Target, a predicted RNA-binding protein YcfA of the bacterial HicA-like mRNA interferase family: MPKLPVVSGAEVVRALERLGFVIVRQRGSHLVMRRGSAGCVVPNHRELKVGTLVGVLKQAGVSIEAFLEALHA

Starting antibody Fv: VH: EVQLVESGGGLVQPGGSLRLSCEASEITINKHFMNWVRQAPGKGLEWVSIILEGGTIYYADSVKGRFTISRDNSKNTMYLQMNSLRAEDTAVYYCARGYYSFGLEFWGQGTLVTVSS VL: QSVLTQPPSVSAAPGQKVTISCSGSSSNFEYRGVSWYQQLPGTAPKLLIYDDNKRPSGIPDRFSGSKSGTSATLGITGLQTGDEADYYCGTRGLFSGSGVFGGGTKLTVL

This is the structural model for those sequences.
Amino acid sequence: MPKLPVVSGAEVVRALERLGFVIVRQRGSHLVMRRGSAGCVVPNHRELKVGTLVGVLKQAGVSIEAFLEALHA
Amino acid sequence: EVQLVESGGGLVQPGGSLRLSCEASEITINKHFMNWVRQAPGKGLEWVSIILEGGTIYYADSVKGRFTISRDNSKNTMYLQMNSLRAEDTAVYYCARGYYSFGLEFWGQGTLVTVSS
Amino acid sequence: QSVLTQPPSVSAAPGQKVTISCSGSSSNFEYRGVSWYQQLPGTAPKLLIYDDNKRPSGIPDRFSGSKSGTSATLGITGLQTGDEADYYCGTRGLFSGSGVFGGGTKLTVL
């Protein structure tokens, strides 16, 4: 597993939007995002714990490599 | 240096159509968040449409169903097709490139669209 | 507009400091950066601040931005007569992805 960067919820949202996800709903401090049948829930944290980021990407069906490309693009 | 140049504005009657162009230089438009923003005479800025880096498109409610944003990557040009034009569409239309959510760093000079009988 | 609210005008003397406020919803401001634009008469808007508090290259540090809760603020110090312009805040809507601008603030330098 590649080493994951320290990122905020906003940075995760931005990367997922670059990959074609859209925000469809807010549940408290969390954003629900979708791309067709794929989806995820992104928490509003200034710094996501590694386990949280991994869970979001798994839920979204996004590889770590695709996420890193979208994040740094 | 980065330049965005709008063209295609002019006088058109209500119900008419116009196509605006935004030609970019020094940047590749399909790798950025590209926007149309308009400003009616004496009024504030109003966002019209965006095409995201991944190709997702959004429109302001006031133009949905009448306006279509598109791009031609081979010409490095973005377009706004405006149909069923109304008097309230009269404005200077800017194209603008955004980074990071909505920071519109580069703006064209604008092209005037006047919708009048 | 229901999303971003700015005062219609502010004024201050040359050399003074002024702040311009922008009120928005907490949900937008939690996830979306606020940007600020200067529009001199007869010209296209110019980006002053992005992502709440960052200056693009070429913007002097007498322009500053901050955001807290439902409020964002543009600060301008060392006011010059050339700063007389309209100032807009902007953000991207949380849902729909739409852009949104405040109604604008006219700065008069007296």

The site on the target spans a helix (A10, E11, V13, R14, E17, R18, L19), strands (V22 to Q26, H30, L31) and loop residues G20, G28, S29 and N44. Numbering is sequential along each chain, not by an antibody scheme.

All structures and binding outcomes here come from a model, and none is measured. Each step is compared with the baseline, the best design so far. At first this is the starting Fv, which has no reliable placement on the target.

## Step 1: CDR-H1 and CDR-L3

What does heavy-chain F33N + light-chain R92K do?

Result: The pair ranks about level with the baseline and is not kept. Light-chain K92, still positively charged, forms a salt bridge with target E17, while heavy-chain N33 finds no lasting partner.

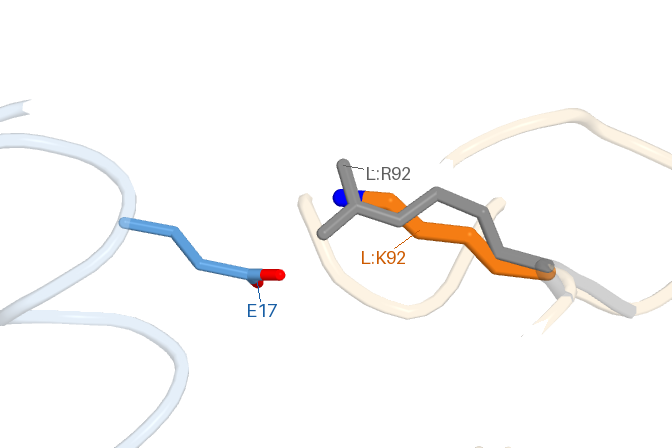
Light-chain R92K beside target E17, with the old side chain gray, the new one orange and target residues blue. In every panel, a dashed line is a polar contact in that particular model; only those that persist from model to model count as bonds in the text.

## Step 2: CDR-L1

How does light-chain E30G + Y31F fare?

Result: It is predicted to be harmless, but the baseline stays. Light-chain F31, lacking tyrosine's hydroxyl, rests against target G9, V13, L31, P43 and N44. Light-chain G30 only grazes target A10 and N44. These contacts bring no evident gain.

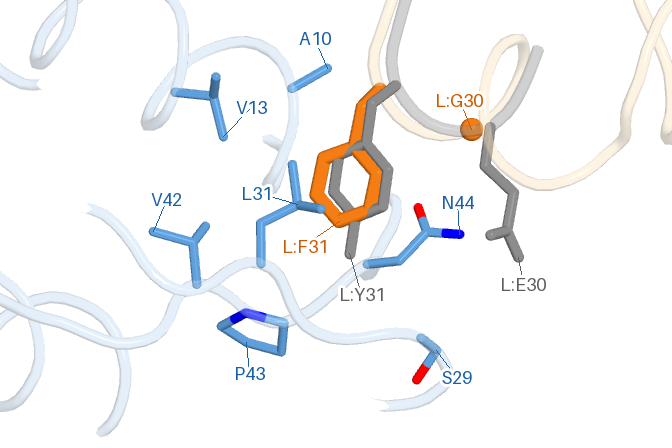
Light-chain E30G + Y31F with target A10, V13, L31, P43 and N44.

## Step 3: CDR-L1 and CDR-L2

What follows from light-chain Y31R + D51G?

Result: The variant underperforms in silico and is dropped. Trading a ring for arginine and removing an acid makes the Fv more positive, which may not suit an arginine-rich site. Neither design docks reliably, so this is a guess.

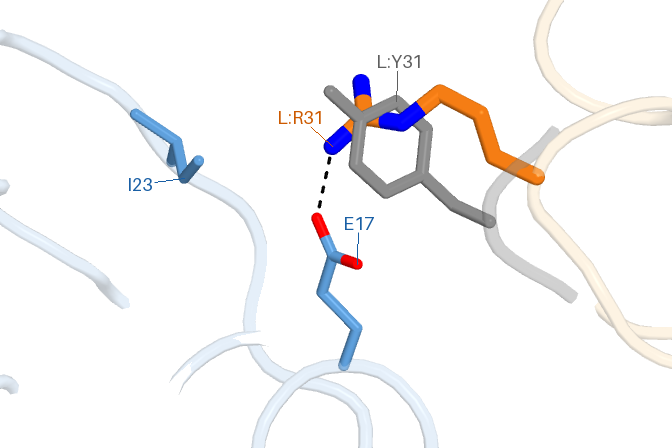
Light-chain Y31R near target E17 and I23, with the old binder laid onto the new pose.

## Step 4: CDR-L1 and CDR-L3

How does light-chain E30N + F95V compare?

Result: The ranking hardly moves, and the baseline stands. Light-chain N30 brushes target N44. Light-chain V95, small but still hydrophobic, leans on target R25, whose long side chain offers some nonpolar surface.

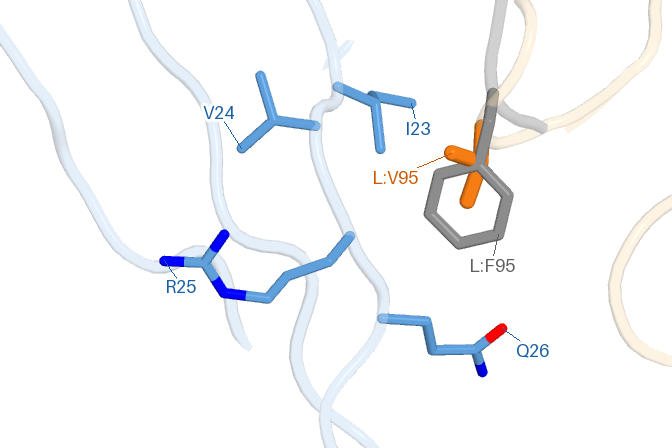
Light-chain F95V beside target I23 to Q26.

## Step 5: CDR-L1

What happens with light-chain Y31F + R32F?

Result: The pair is computed to be unfavorable and is discarded. No dependable pose emerges. Light-chain Y31F is tolerated in step 2, so suspicion falls on losing the charge of light-chain R32, though that swap is not tested alone.

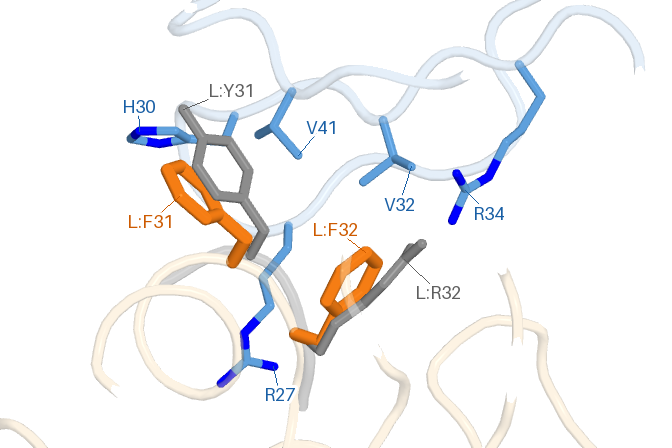
Light-chain Y31F + R32F near target R27, H30, V32, R34 and V41, with the old binder laid onto the new pose.

## Step 6: CDR-H2 and CDR-L3

What is the effect of heavy-chain Y58F + light-chain F95L?

Result: It is computed to be neutral and is not adopted. Heavy-chain F58 makes a nonpolar contact with target V22. Light-chain L95 lies against target R25, as valine does in step 4.

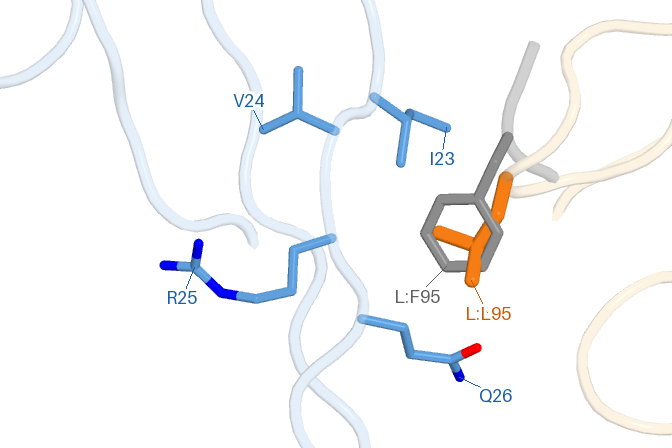
Light-chain F95L beside target I23 to Q26.

## Step 7: CDR-H2 and CDR-L3

Where does heavy-chain E53M + light-chain F95P land?

Result: It ranks lower and is set aside. Proline may constrain CDR-L3 in a way that valine and leucine do not, but the heavy chain also loses an acid. Without a trustworthy pose, contacts cannot settle the cause.

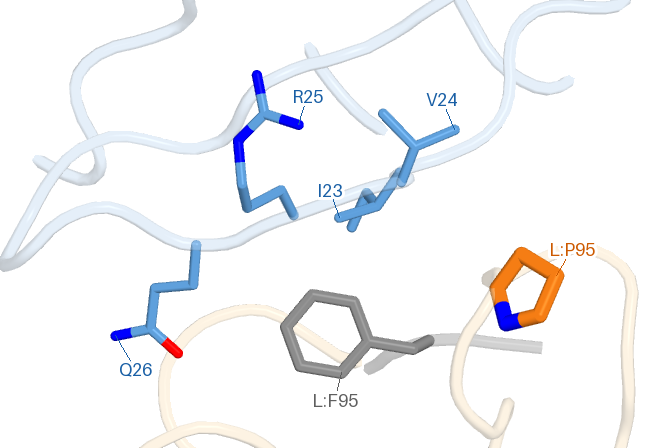
Light-chain F95P beside target I23 to Q26.

## Step 8: CDR-L1 and CDR-L3

What comes of light-chain R32P + R92Y?

Result: These swaps are predicted to be harmful and are not kept. The placement remains uncertain. Both remove a positive charge, which could leave an acid such as target E17 without a partner.

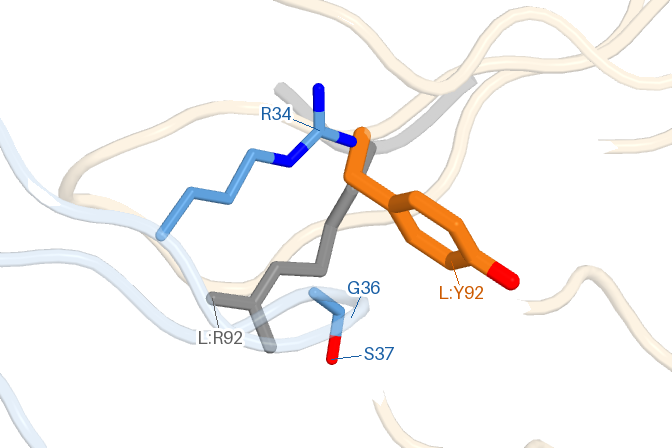
Light-chain R92Y near target R34, G36 and S37, with the old binder laid onto the new pose.

## Step 9: CDR-H3 and CDR-L1

How does heavy-chain S101I + light-chain R32E perform?

Result: The baseline outperforms it in silico and stays. CDR-H3 gains hydrophobic bulk and light-chain position 32 reverses its charge. No reliable contacts explain the drop, though this is another lower-ranking pair that removes light-chain R32.

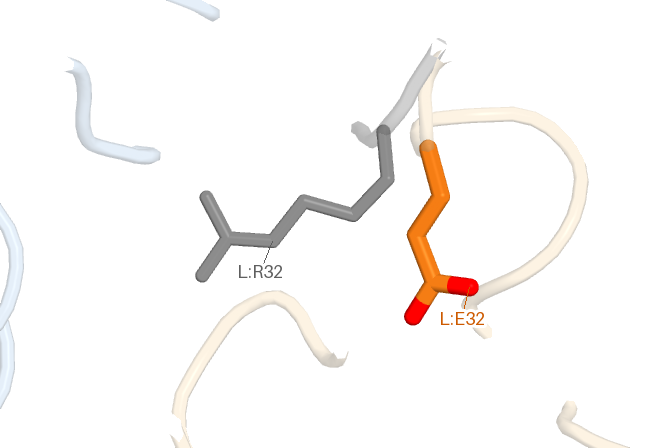
Light-chain R32E, with the old binder laid onto the new pose and no target residue close enough to draw.

## Step 10: CDR-H1 and CDR-H2

What does heavy-chain F33E + G54A do?

Result: The pair ranks far higher and becomes the baseline. The Fv now has a defined pose, in which heavy-chain E33 lies against target R14 and forms a salt bridge with it. Heavy-chain A54 lightly touches target R18, L19 and G20.

An acid suits this arginine-bearing helix, and the neutral asparagine of step 1 makes no such contact. Alanine may also steady CDR-H2, however, so neither swap can take sole credit.

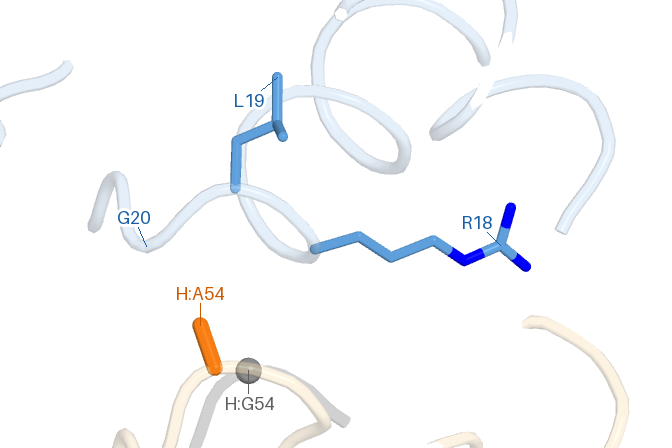
Heavy-chain G54A beside target R18, L19 and G20.

## Step 11: CDR-L1

What happens with light-chain E30D + R32Y?

Result: The variant is computed to be strongly unfavorable and is dropped. In the baseline, light-chain E30 hydrogen-bonds to target N44, and light-chain R32 forms a salt bridge with target E17. After the swaps, the pose is no longer reliable. Aspartate has a shorter reach and tyrosine has no positive charge, so either could contribute.

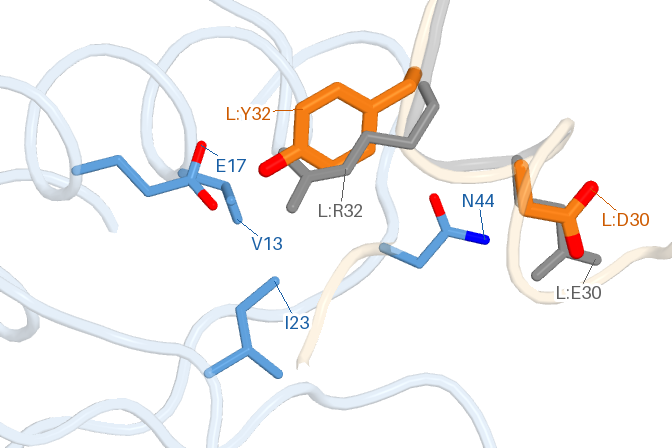
Light-chain E30D + R32Y near target V13, E17, I23 and N44, with the variant laid onto the earlier design's pose.

## Step 12: CDR-H2

How does heavy-chain E53P fare?

Result: This swap is predicted to be helpful and is carried forward. Heavy-chain E53 gives up salt bridges with target R14 and R18, and the proline ring sits against R18 instead. Heavy-chain E33 now also lies along R18 and pairs with its charge, while heavy-chain L52 settles against target E17.

The swap stands alone, so the gain is its own. Proline may shape the loop for a closer fit while heavy-chain E33 takes over the charge pairing.

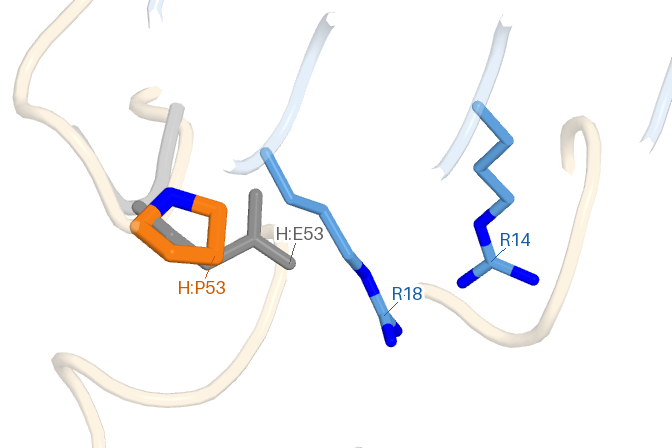
Heavy-chain E53P beside target R14 and R18.

## Step 13: CDR-H2 and CDR-L1

What follows from heavy-chain Y58F + light-chain E30Q?

Result: The pair underperforms in silico, leaving the baseline in place. Heavy-chain position 58 skims target V22 with either ring. Light-chain Q30 hydrogen-bonds to target N44, which E30 only brushes in this baseline. The contacts do not account for the decline.

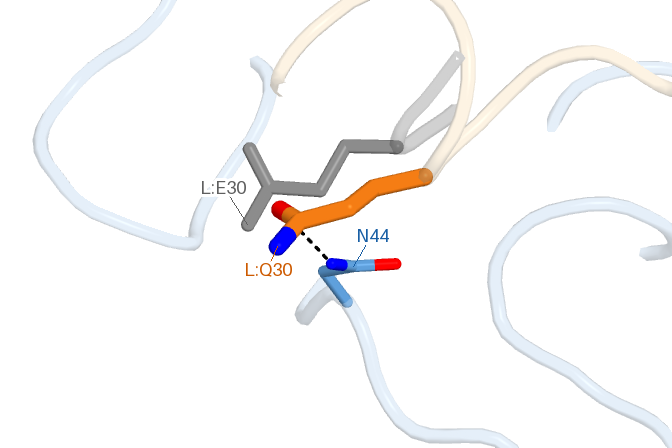
Light-chain E30Q beside target N44.

## Step 14: CDR-H2 and CDR-L1

How does heavy-chain L52D + light-chain S27T compare?

Result: It ranks far lower and is discarded. Heavy-chain L52 rests on target E17, whereas D52 holds no stable contact. Heavy-chain A54 also loses its packing with target L19, and light-chain R92 its salt bridge with E17. Light-chain position 27 grazes target Q26 either way. Repulsion between the new acid and E17 is the likelier cause, though it is not isolated.

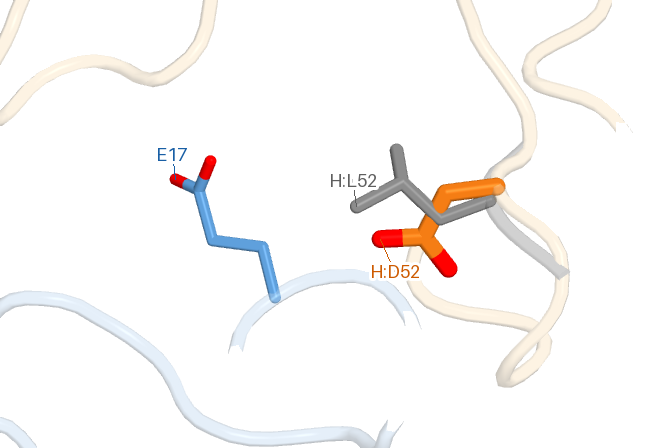
Heavy-chain L52D beside target E17.

## Step 15: CDR-H3 and CDR-L3

What is the effect of heavy-chain G98E + light-chain G93E?

Result: The pair outperforms the baseline in silico and replaces it. Heavy-chain G98 just reaches target R14, but neither new glutamate keeps a contact with the target. The backbone of heavy-chain Y99 gains a hydrogen bond to R14, while heavy-chain E33 loses its salt bridge there. The benefit may be indirect, through less flexible loops or added negative charge facing a basic site.

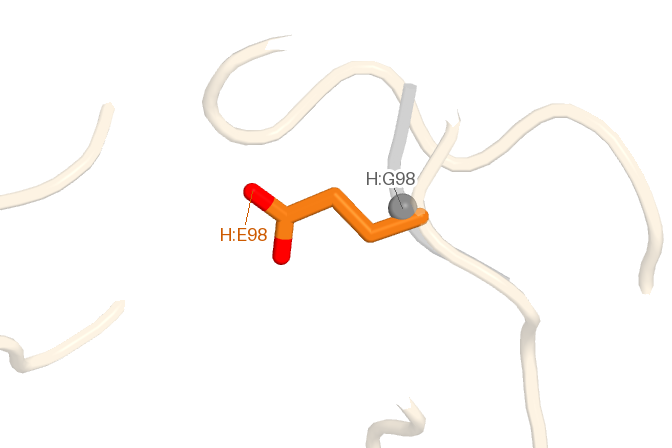
Heavy-chain G98E, with no target residue close enough to draw.

## Step 16: CDR-H2 and CDR-H3

Where does heavy-chain L52V + F102H land?

Result: It is computed to be unfavorable and is not kept. The shorter heavy-chain V52 scarcely reaches target E17, and heavy-chain position 102 has no lasting target contact before or after. Heavy-chain Y99 and Y100 lose their backbone hydrogen bond and packing, respectively, with target R14. Light-chain Y31 loses its bond to the target S29 backbone. Either swap might shift the fit.

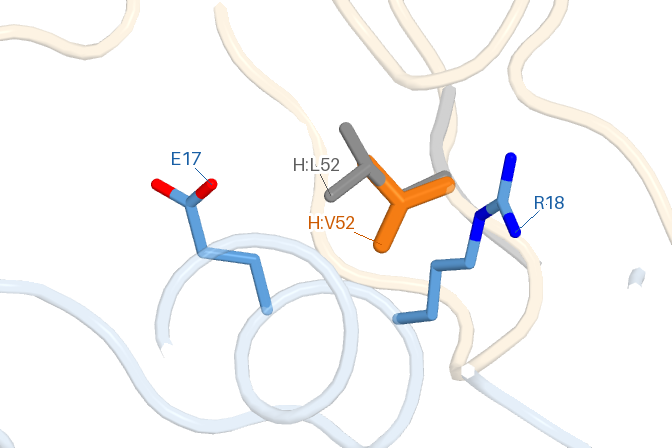
Heavy-chain L52V beside target E17 and R18.

## The resulting design

The best design comes from step 15 and carries heavy-chain F33E + E53P + G54A + G98E and light-chain G93E. It ranks far above the start, with a confidently predicted interface.

Final Fv: VH: EVQLVESGGGLVQPGGSLRLSCEASEITINKHEMNWVRQAPGKGLEWVSIILPAGTIYYADSVKGRFTISRDNSKNTMYLQMNSLRAEDTAVYYCAREYYSFGLEFWGQGTLVTVSS VL: QSVLTQPPSVSAAPGQKVTISCSGSSSNFEYRGVSWYQQLPGTAPKLLIYDDNKRPSGIPDRFSGSKSGTSATLGITGLQTGDEADYYCGTRELFSGSGVFGGGTKLTVL

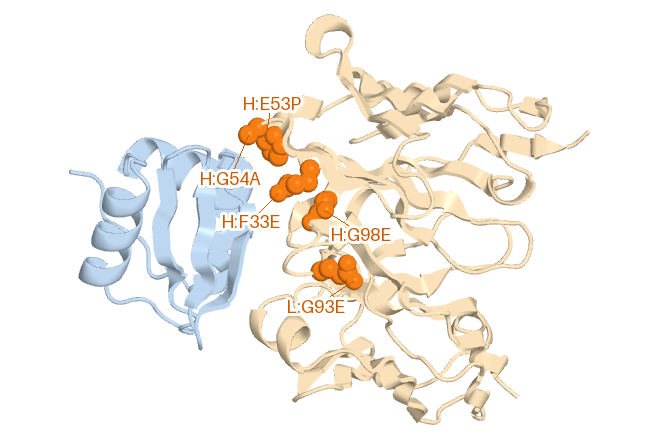
The final complex, with the target pale blue, the binder pale orange and side chains that differ from the start shown as orange spheres.

## What this target wants

On the target helix, the predictions favor an acid at heavy-chain 33 and proline at heavy-chain 53 against R18, which also bonds to the heavy-chain K31 backbone. Small heavy-chain A54 fits against target L19. Heavy-chain Y99 and Y100 hold target R14, and Y100 hydrogen-bonds to target E11. Target E17 appears to want both a positive partner, light-chain R32, and a full-length leucine at heavy-chain 52.

On the strands and loops, light-chain Y31 supplies a ring against target Q26, L31 and N44, plus hydrogen bonds to Q26 and the S29 backbone. Light-chain E30 bonds to target N44. Hydrophobic light-chain L94 and F95 cover target I23 to Q26 and L31. Glutamates at heavy-chain 98 and light-chain 93 are favored together, despite making no steady target contact.

The predictions argue against replacing light-chain R32, placing an acid or a shorter side chain at heavy-chain 52, and using arginine at light-chain 31 or proline at light-chain 95. Each of these cautions is an inference from paired swaps.